Designing an antibody Fv against a DUF357 domain-containing protein

How can an antibody cover exposed aromatic rings while also accommodating the charged side chains around them? This site on a DUF357 domain-containing protein poses that problem: a helix presents a tryptophan and a tyrosine among several glutamates, next to a short loop.

Target sequence: MAELKAVRDLIRAKYGGMKVLDSTLVREFLERGFEQKLLELYEEFTRGVCSLGYLAEQLGITTWEAYELLEKKGLRTSNL

Starting design: VH: EVQLVESGGGLVQPGGSLRLSCAASEFSVTDYYMSWVRQAPGKGLEWVSVILRYGTTLYADSVKGRFTISRDSSKNTLYLQMNSLRAEDTAVYYCARINEHNAFAYWGQGTLVTVSS VL: DIQMTQPPSPLFASVGDRVTITCRASQSVKDHLAWYQQKPGKAPKLLIYKASSLQSGVPSRFSGSGSETEFTLTISSLQPDDFATYYCQQVKGEPPTFGQGTKVEIK

Backbone model:
Amino acid sequence: MAELKAVRDLIRAKYGGMKVLDSTLVREFLERGFEQKLLELYEEFTRGVCSLGYLAEQLGITTWEAYELLEKKGLRTSNL
Amino acid sequence: EVQLVESGGGLVQPGGSLRLSCAASEFSVTDYYMSWVRQAPGKGLEWVSVILRYGTTLYADSVKGRFTISRDSSKNTLYLQMNSLRAEDTAVYYCARINEHNAFAYWGQGTLVTVSS
Amino acid sequence: DIQMTQPPSPLFASVGDRVTITCRASQSVKDHLAWYQQKPGKAPKLLIYKASSLQSGVPSRFSGSGSETEFTLTISSLQPDDFATYYCQQVKGEPPTFGQGTKVEIK
Repeated sequence: MAELKAVRDLIRAKYGGMKVLDSTLVREFLERGFEQKLLELYEEFTRGVCSLGYLAEQLGITTWEAYELLEKKGLRTSNL
Repeated sequence: EVQLVESGGGLVQPGGSLRLSCAASEFSVTDYYMSWVRQAPGKGLEWVSVILRYGTTLYADSVKGRFTISRDSSKNTLYLQMNSLRAEDTAVYYCARINEHNAFAYWGQGTLVTVSS
Repeated sequence: DIQMTQPPSPLFASVGDRVTITCRASQSVKDHLAWYQQKPGKAPKLLIYKASSLQSGVPSRFSGSGSETEFTLTISSLQPDDFATYYCQQVKGEPPTFGQGTKVEIK
């Protein structure tokens, strides 16, 4: 529940008003797909393979939005 | 109307400390990214610090380890604790509320900090 | 850090002129670009966010265009109230960085 709230809030801010997202099913696929991509990138980030800035770029969000997403999910924001 | 009012500026010696306040009205400081931006006399704008909605704080390299951004939700106030002040920290300090597109949409009037021996 | 470059100040113009101010980023910032107006002794005022979206309350003679690394603020017909300094800012990366400003002065 709280785990997906951060992703859901961000998607609403970025893509709110798109008619394709009127479908509950399509919205759920986007939210879960975004979260899966986030967690894949996060695993690379924790291994030091990528920066947080790269993670943000690959998700199409700002670096500050990436910091907030990881913090809201209880994940580290530093790989040093 | 959304309002941000800075206070706490003044004259301080190098190595000294000062705490700036930014009182907010018509919104909660925990609902938005809140930031400090400074402007040295006759110079451009320089981002200083931000506090994100869930408490992450970030700082410009020039102030890391010396400045601390914080907030008090019960007073609806943003703070900037400035320690180990240097002459190059002399500036007007603005607080700003950041919108959902990361633009600095609302600004206070600024408070002047002068660091001089 | 992403460097933001604006043309040298001042830019001289007359009331009624079409004024364009450019801003170049050292790397792509997509559309994460804002424009601010600042008058002496006053706080900056947001004009444009997301490269081309007009902030509420800003006159429609202001517009923004561009993406990635090249951005333009346009004032379609300069008014006396528009003599000021204009800053671009990227908000994609950390730290968010401002251009050095372009001062529009009366010719």

All structures and binding changes here are computed predictions, not measurements. Numbering is sequential along each chain and follows no antibody scheme. Binder residues are marked heavy or light, and all others belong to the target. Each step edits the incumbent, the best design so far.

1. With heavy Y to W at position 54, L to V at 58 and F to P at 104, does the binder hold on as well as before? Result: No, it is predicted to hold far less well, and the incumbent stays. The original residues touch E68, E71, K72, Y67 and W64. The variant cannot be placed reliably, so no single edit can be blamed.

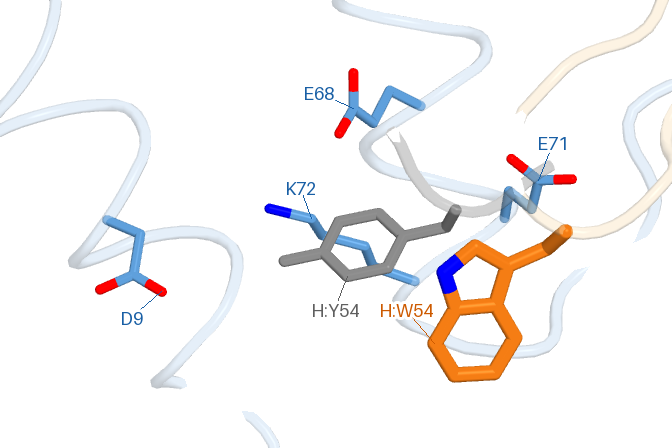
Heavy Y to W at position 54 beside target E68, E71 and K72, with the old side chain gray, the new one orange and target residues blue. These views use one predicted model apiece and draw its polar contacts as dashes; the discussion ignores those that don't recur across predictions.

2. Would heavy L to Q at position 52 and Y to L at 54, with light V to I at 91, hurt binding? Result: Yes, they are predicted to hurt badly, and are dropped. Heavy L52 lies against W64 and E68, heavy Y54 hydrogen-bonds to K72, and light V91 grazes T62. The new contacts are too uncertain to explain the loss.

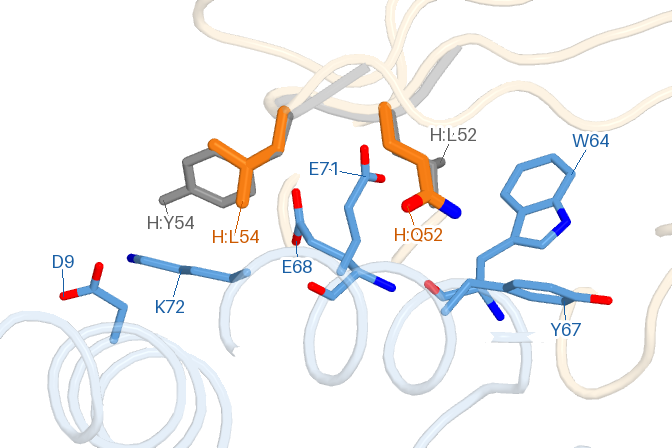
Heavy Y to L at position 54 and L to Q at 52, overlaid on the earlier pose near target W64, E68 and K72.

3. Do heavy G to M at position 55, L to Y at 58 and F to L at 104 damage the interface? Result: Yes, predicted binding suffers greatly, and the incumbent stands. Heavy G55 skims E71, heavy F104 meets W64, and heavy L58 touches W64 and Y67. Leucine's shape may suit that aromatic pair, but no dependable model of the variant confirms it.

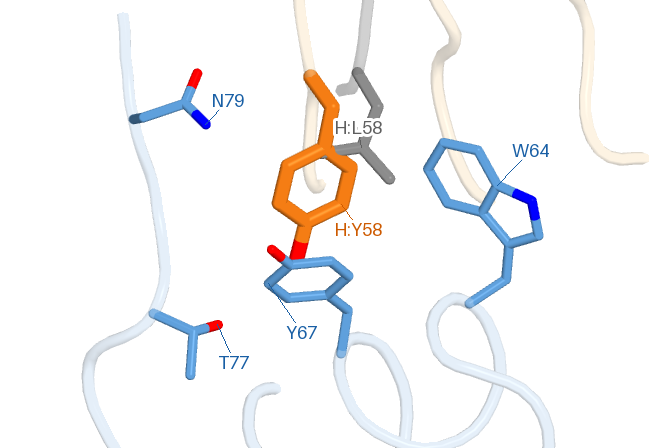
Heavy L to Y at position 58 beside target W64 and Y67.

4. Would heavy Y to R at position 54, T to S at 56 and N to Q at 102 be preferred over the incumbent? Result: No, the incumbent is predicted to bind better. The original residues hydrogen-bond to K72, E71 and T62, respectively. Their replacements are polar too but differ in shape, and where they settle is unclear.

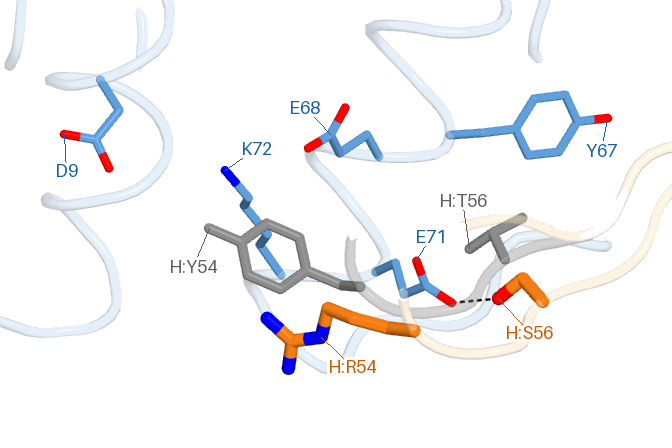
Heavy Y to R at position 54 and T to S at 56 near target Y67, E71 and K72.

5. With heavy L to I at position 58 and N to R at 102, is the hold as good as before? Result: No, it is predicted to be far weaker, so neither is kept. Isoleucine branches differently beside W64 and Y67, and arginine may be too long for asparagine's bond to T62. Without a trustworthy pose, both explanations are tentative.

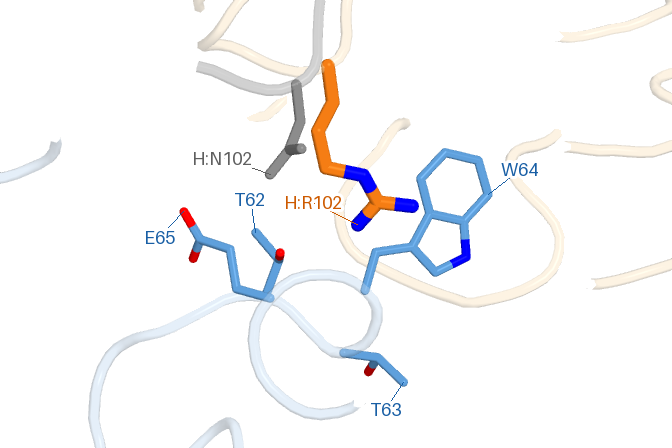
Heavy N to R at position 102 near target T62 and E65.

6. Would light K to S at position 92 and P to F at 96 hurt how the binder sticks? Result: Yes, a large loss is predicted, and the incumbent remains. Light K92 bonds to T63 backbone to backbone, and light P96 rests against W64. Phenylalanine might crowd that tryptophan or reshape CDR-L3, though the variant's placement is unresolved.

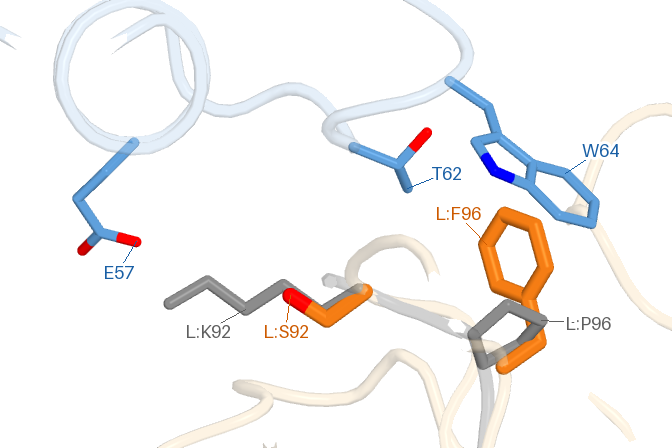
Light K to S at position 92 and P to F at 96, overlaid on the earlier pose near target E57, T62 and W64.

7. Do heavy Y to W at position 33 and light K to G at 30 damage the interface? Result: No, predicted binding benefits, and this becomes the incumbent. In CDR-H1, heavy W33 keeps the W64 contact and E68 hydrogen bond while also reaching E65. Heavy N102 gains a bond to E65, though heavy L52 leaves W64 and heavy Y54 loses its bond to K72. Light G30 gives up faint contacts with E57 and G60. The broader ring plausibly helps, but neither edit is tested alone.

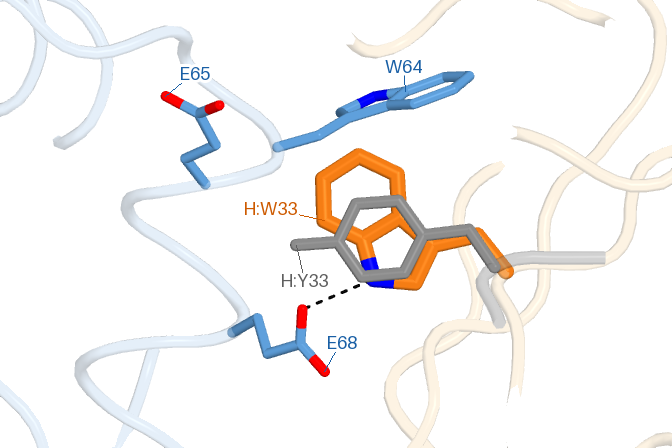
Heavy Y to W at position 33 beside target W64, E65 and E68.

8. Would heavy W to Y at position 33, R to K at 53 and N to D at 102 be preferred? Result: No, the incumbent is predicted to bind far better. Heavy Y33 loses hold of E68, and heavy K53 forms no salt bridge to it. Heavy D102 gains contact with W64 but loses the E65 hydrogen bond, perhaps because two acids pair poorly.

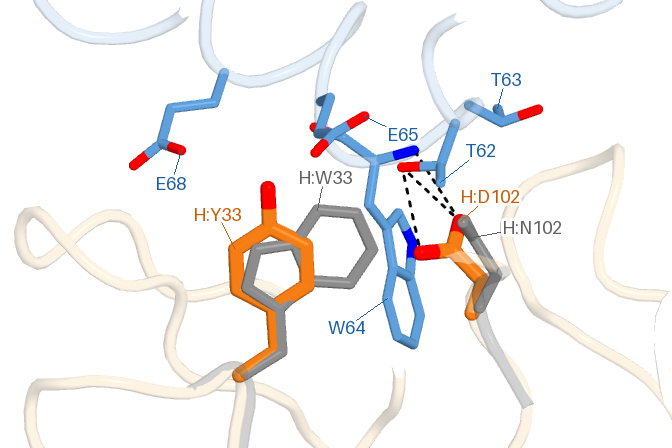
Heavy W to Y at position 33 and N to D at 102 near target W64, E65 and E68, with the old binder overlaid on the new pose.

9. With heavy V to A at position 50 and F to V at 104, does the binder hold on as well? Result: No, its predicted hold is far weaker, and both are discarded. Heavy A50 still touches W64 and heavy L52 shifts onto it from E68, but heavy V104 and I98 lose contact. Shrinking two side chains together may loosen the pocket around W64.

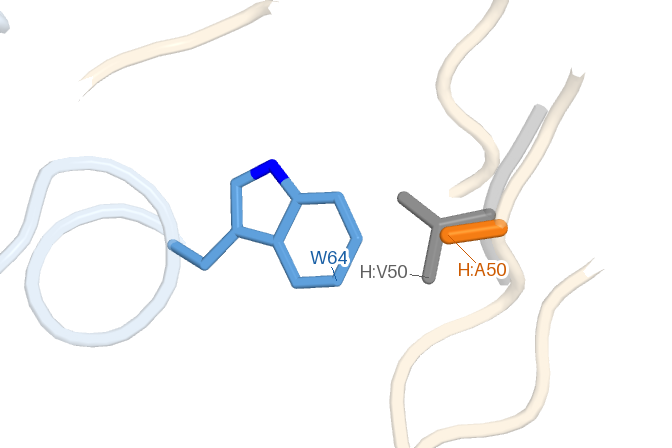
Heavy V to A at position 50 beside target W64.

10. Would heavy R to Y at position 53 and T to N at 56, with light P to F at 96, hurt binding? Result: Yes, they are predicted to hurt severely, so the incumbent stays. The original residues meet E68, Y67, E71 and W64, and the variant has no reliable placement. Light F96 also appears in step 6, which makes it a suspect without isolating it.

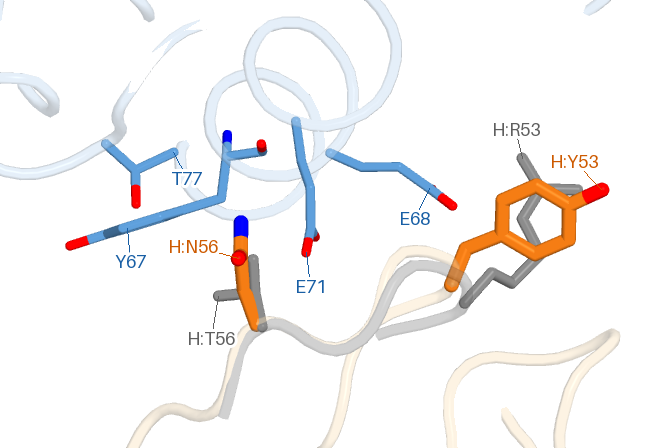
Heavy T to N at position 56 and R to Y at 53, overlaid on the earlier pose near target Y67, E68 and E71.

11. Do heavy S to T at position 28, light H to F at 32 and light P to S at 95 damage the interface? Result: No, binding is expected to benefit, and all three carry forward. Where histidine touches only T62, light F32 in CDR-L1 covers G60, I61 and T62, suggesting that a nonpolar ring suits this loop. The other edited residues make no lasting contact, though they could act indirectly. Light K92 engages E57 and T63 more closely, heavy L52 trades E68 for W64, and light E94 loses its packing against T63 and W64.

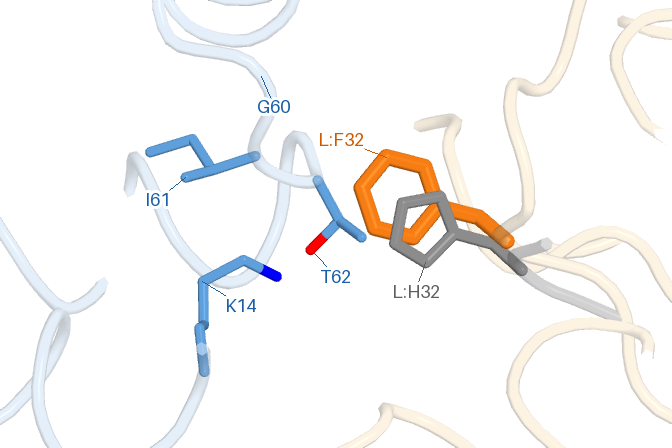
Light H to F at position 32 beside target G60, I61 and T62.

12. Would heavy T to F at position 56, with light K to T at 92 and E to L at 94, be preferred? Result: No, the incumbent is modelled as binding better. The light chain's backbone bonds survive, but its salt bridge to E57 and hydrogen bond to Y67 disappear, as do heavy T56's bonds to E71. Added nonpolar contact apparently fails to compensate.

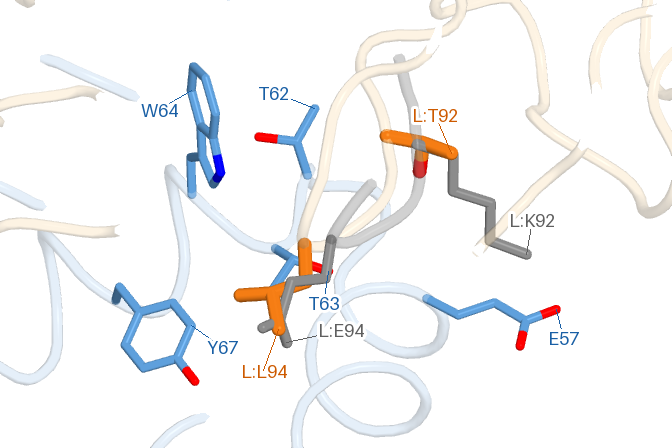
Light E to L at position 94 and K to T at 92 near target E57, T63 and Y67.

13. With heavy L to K at position 58 and light F to L at 32, is the hold as good as before? Result: No, it is predicted to be much poorer, and neither is kept. Heavy K58 hydrogen-bonds to Y67 but leaves W64, while light L32 retains only T62. Both the tryptophan and the loop lose cover, and either loss could matter.

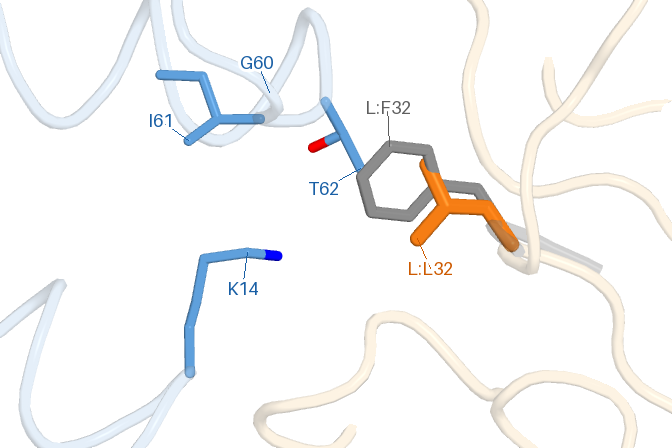
Light F to L at position 32 beside target G60, I61 and T62.

14. Would heavy R to K at position 53, G to E at 55 and F to K at 104 hurt binding? Result: No, little effect is predicted, and the incumbent stays. Heavy K53 loses the E68 salt bridge but keeps the backbone bond, heavy E55 only brushes E71, and heavy K104 leaves W64. The lost contacts seem dispensable here, unless the edits offset one another.

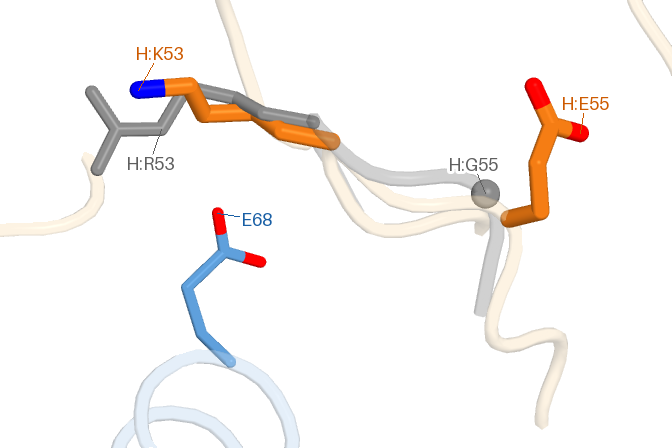
Heavy R to K at position 53 and G to E at 55 near target E68.

15. Do heavy V to Y at position 50 and I to M at 98, with light F to L at 32, damage the interface? Result: Yes, predicted binding suffers heavily, and all are dropped. Heavy V50 and I98 both line the W64 pocket. Tyrosine may overfill it while leucine covers less of the target loop, but the pose is too uncertain to tell.

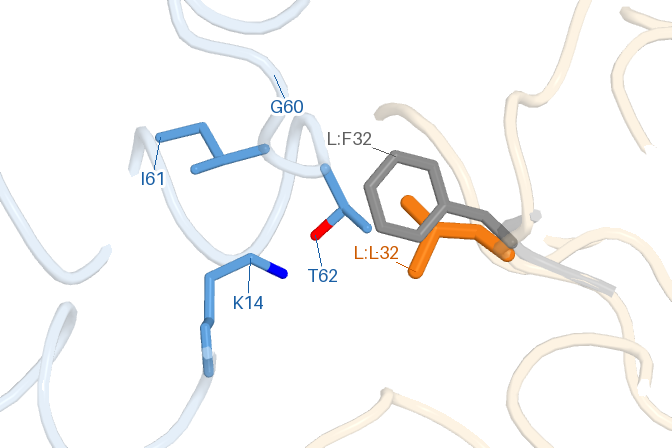
Light F to L at position 32, overlaid on the earlier pose near target G60, I61 and T62.

16. Would heavy L to K at position 58 and N to D at 102, with light E to I at 94, be preferred? Result: No, the incumbent is expected to bind better. Heavy K58 again leaves W64, light I94 loses the Y67 hydrogen bond, and heavy D102 puts a negative charge beside E65, where repulsion is plausible.

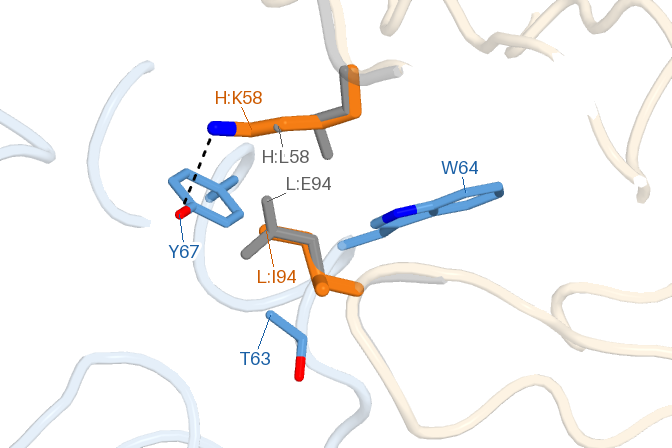
Light E to I at position 94 and heavy L to K at 58 near target T63, W64 and Y67.

17. With heavy R to A at position 53 and E to T at 100, plus light Q to E at 55, does the binder hold on as well? Result: Yes, it is predicted to hold even better, and becomes the incumbent. Heavy A53 gives up the salt bridge but keeps its backbone bond to E68, which gains contact with heavy L52 and a backbone bond from heavy Y54. Heavy T100 touches A13 and removes an acid near E65, possibly easing repulsion. Light E55 makes no stable contact, and heavy T56 loses a bond to E71. The credit cannot be divided among the edits.

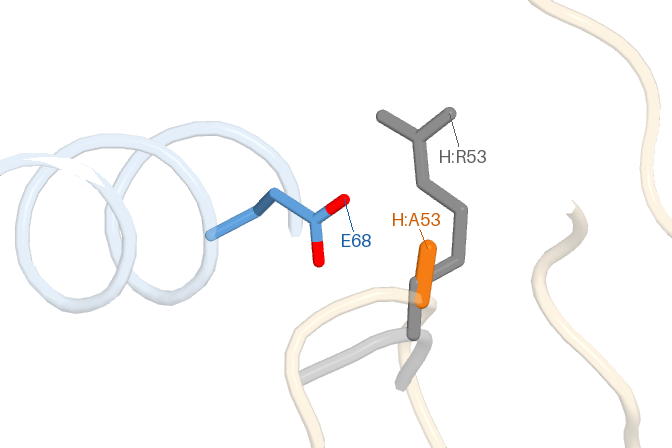
Heavy R to A at position 53 beside target E68.

The best design combines steps 7, 11 and 17. Its interface is confidently modelled, and it is predicted to bind far better than the start.

Final design: VH: EVQLVESGGGLVQPGGSLRLSCAASEFTVTDYWMSWVRQAPGKGLEWVSVILAYGTTLYADSVKGRFTISRDSSKNTLYLQMNSLRAEDTAVYYCARINTHNAFAYWGQGTLVTVSS VL: DIQMTQPPSPLFASVGDRVTITCRASQSVGDFLAWYQQKPGKAPKLLIYKASSLESGVPSRFSGSGSETEFTLTISSLQPDDFATYYCQQVKGESPTFGQGTKVEIK

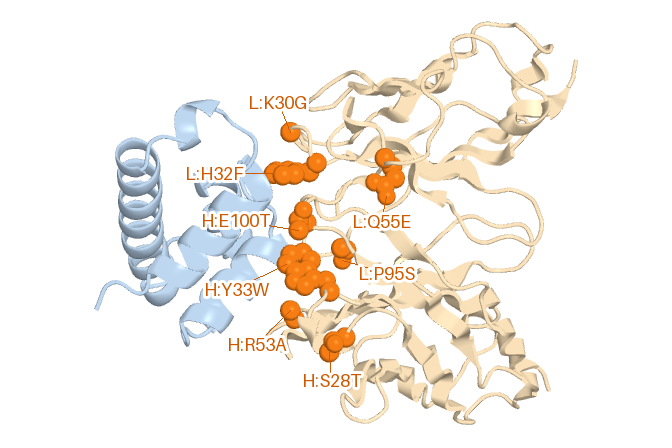
The final complex, with the target pale blue, the binder pale orange and side chains that differ from the start as orange spheres.

The predictions favor a largely nonpolar pocket around target W64, built from heavy W33, W47, V50, L52, L58 and I98 and light P96. Heavy F104 joins in but appears replaceable in at least one combination. Broad rings are favored at heavy 33, reaching E65 and E68, and at light 32, over G60 to T62. At the rim, the favored design keeps heavy Y54 along the helix, neutral heavy N102 bonding to T62 and E65, light K92 paired with E57, and light E94 bonding to Y67. Heavy 53 can be small, holding E68 through a backbone bond.

Because the edits come in groups, the cautions are inferences. The predictions disfavor resizing several pocket residues at once, replacing heavy L58 or light P96, removing the ring at light 32, placing an acid near E65, and trading the rim's polar partners for nonpolar ones.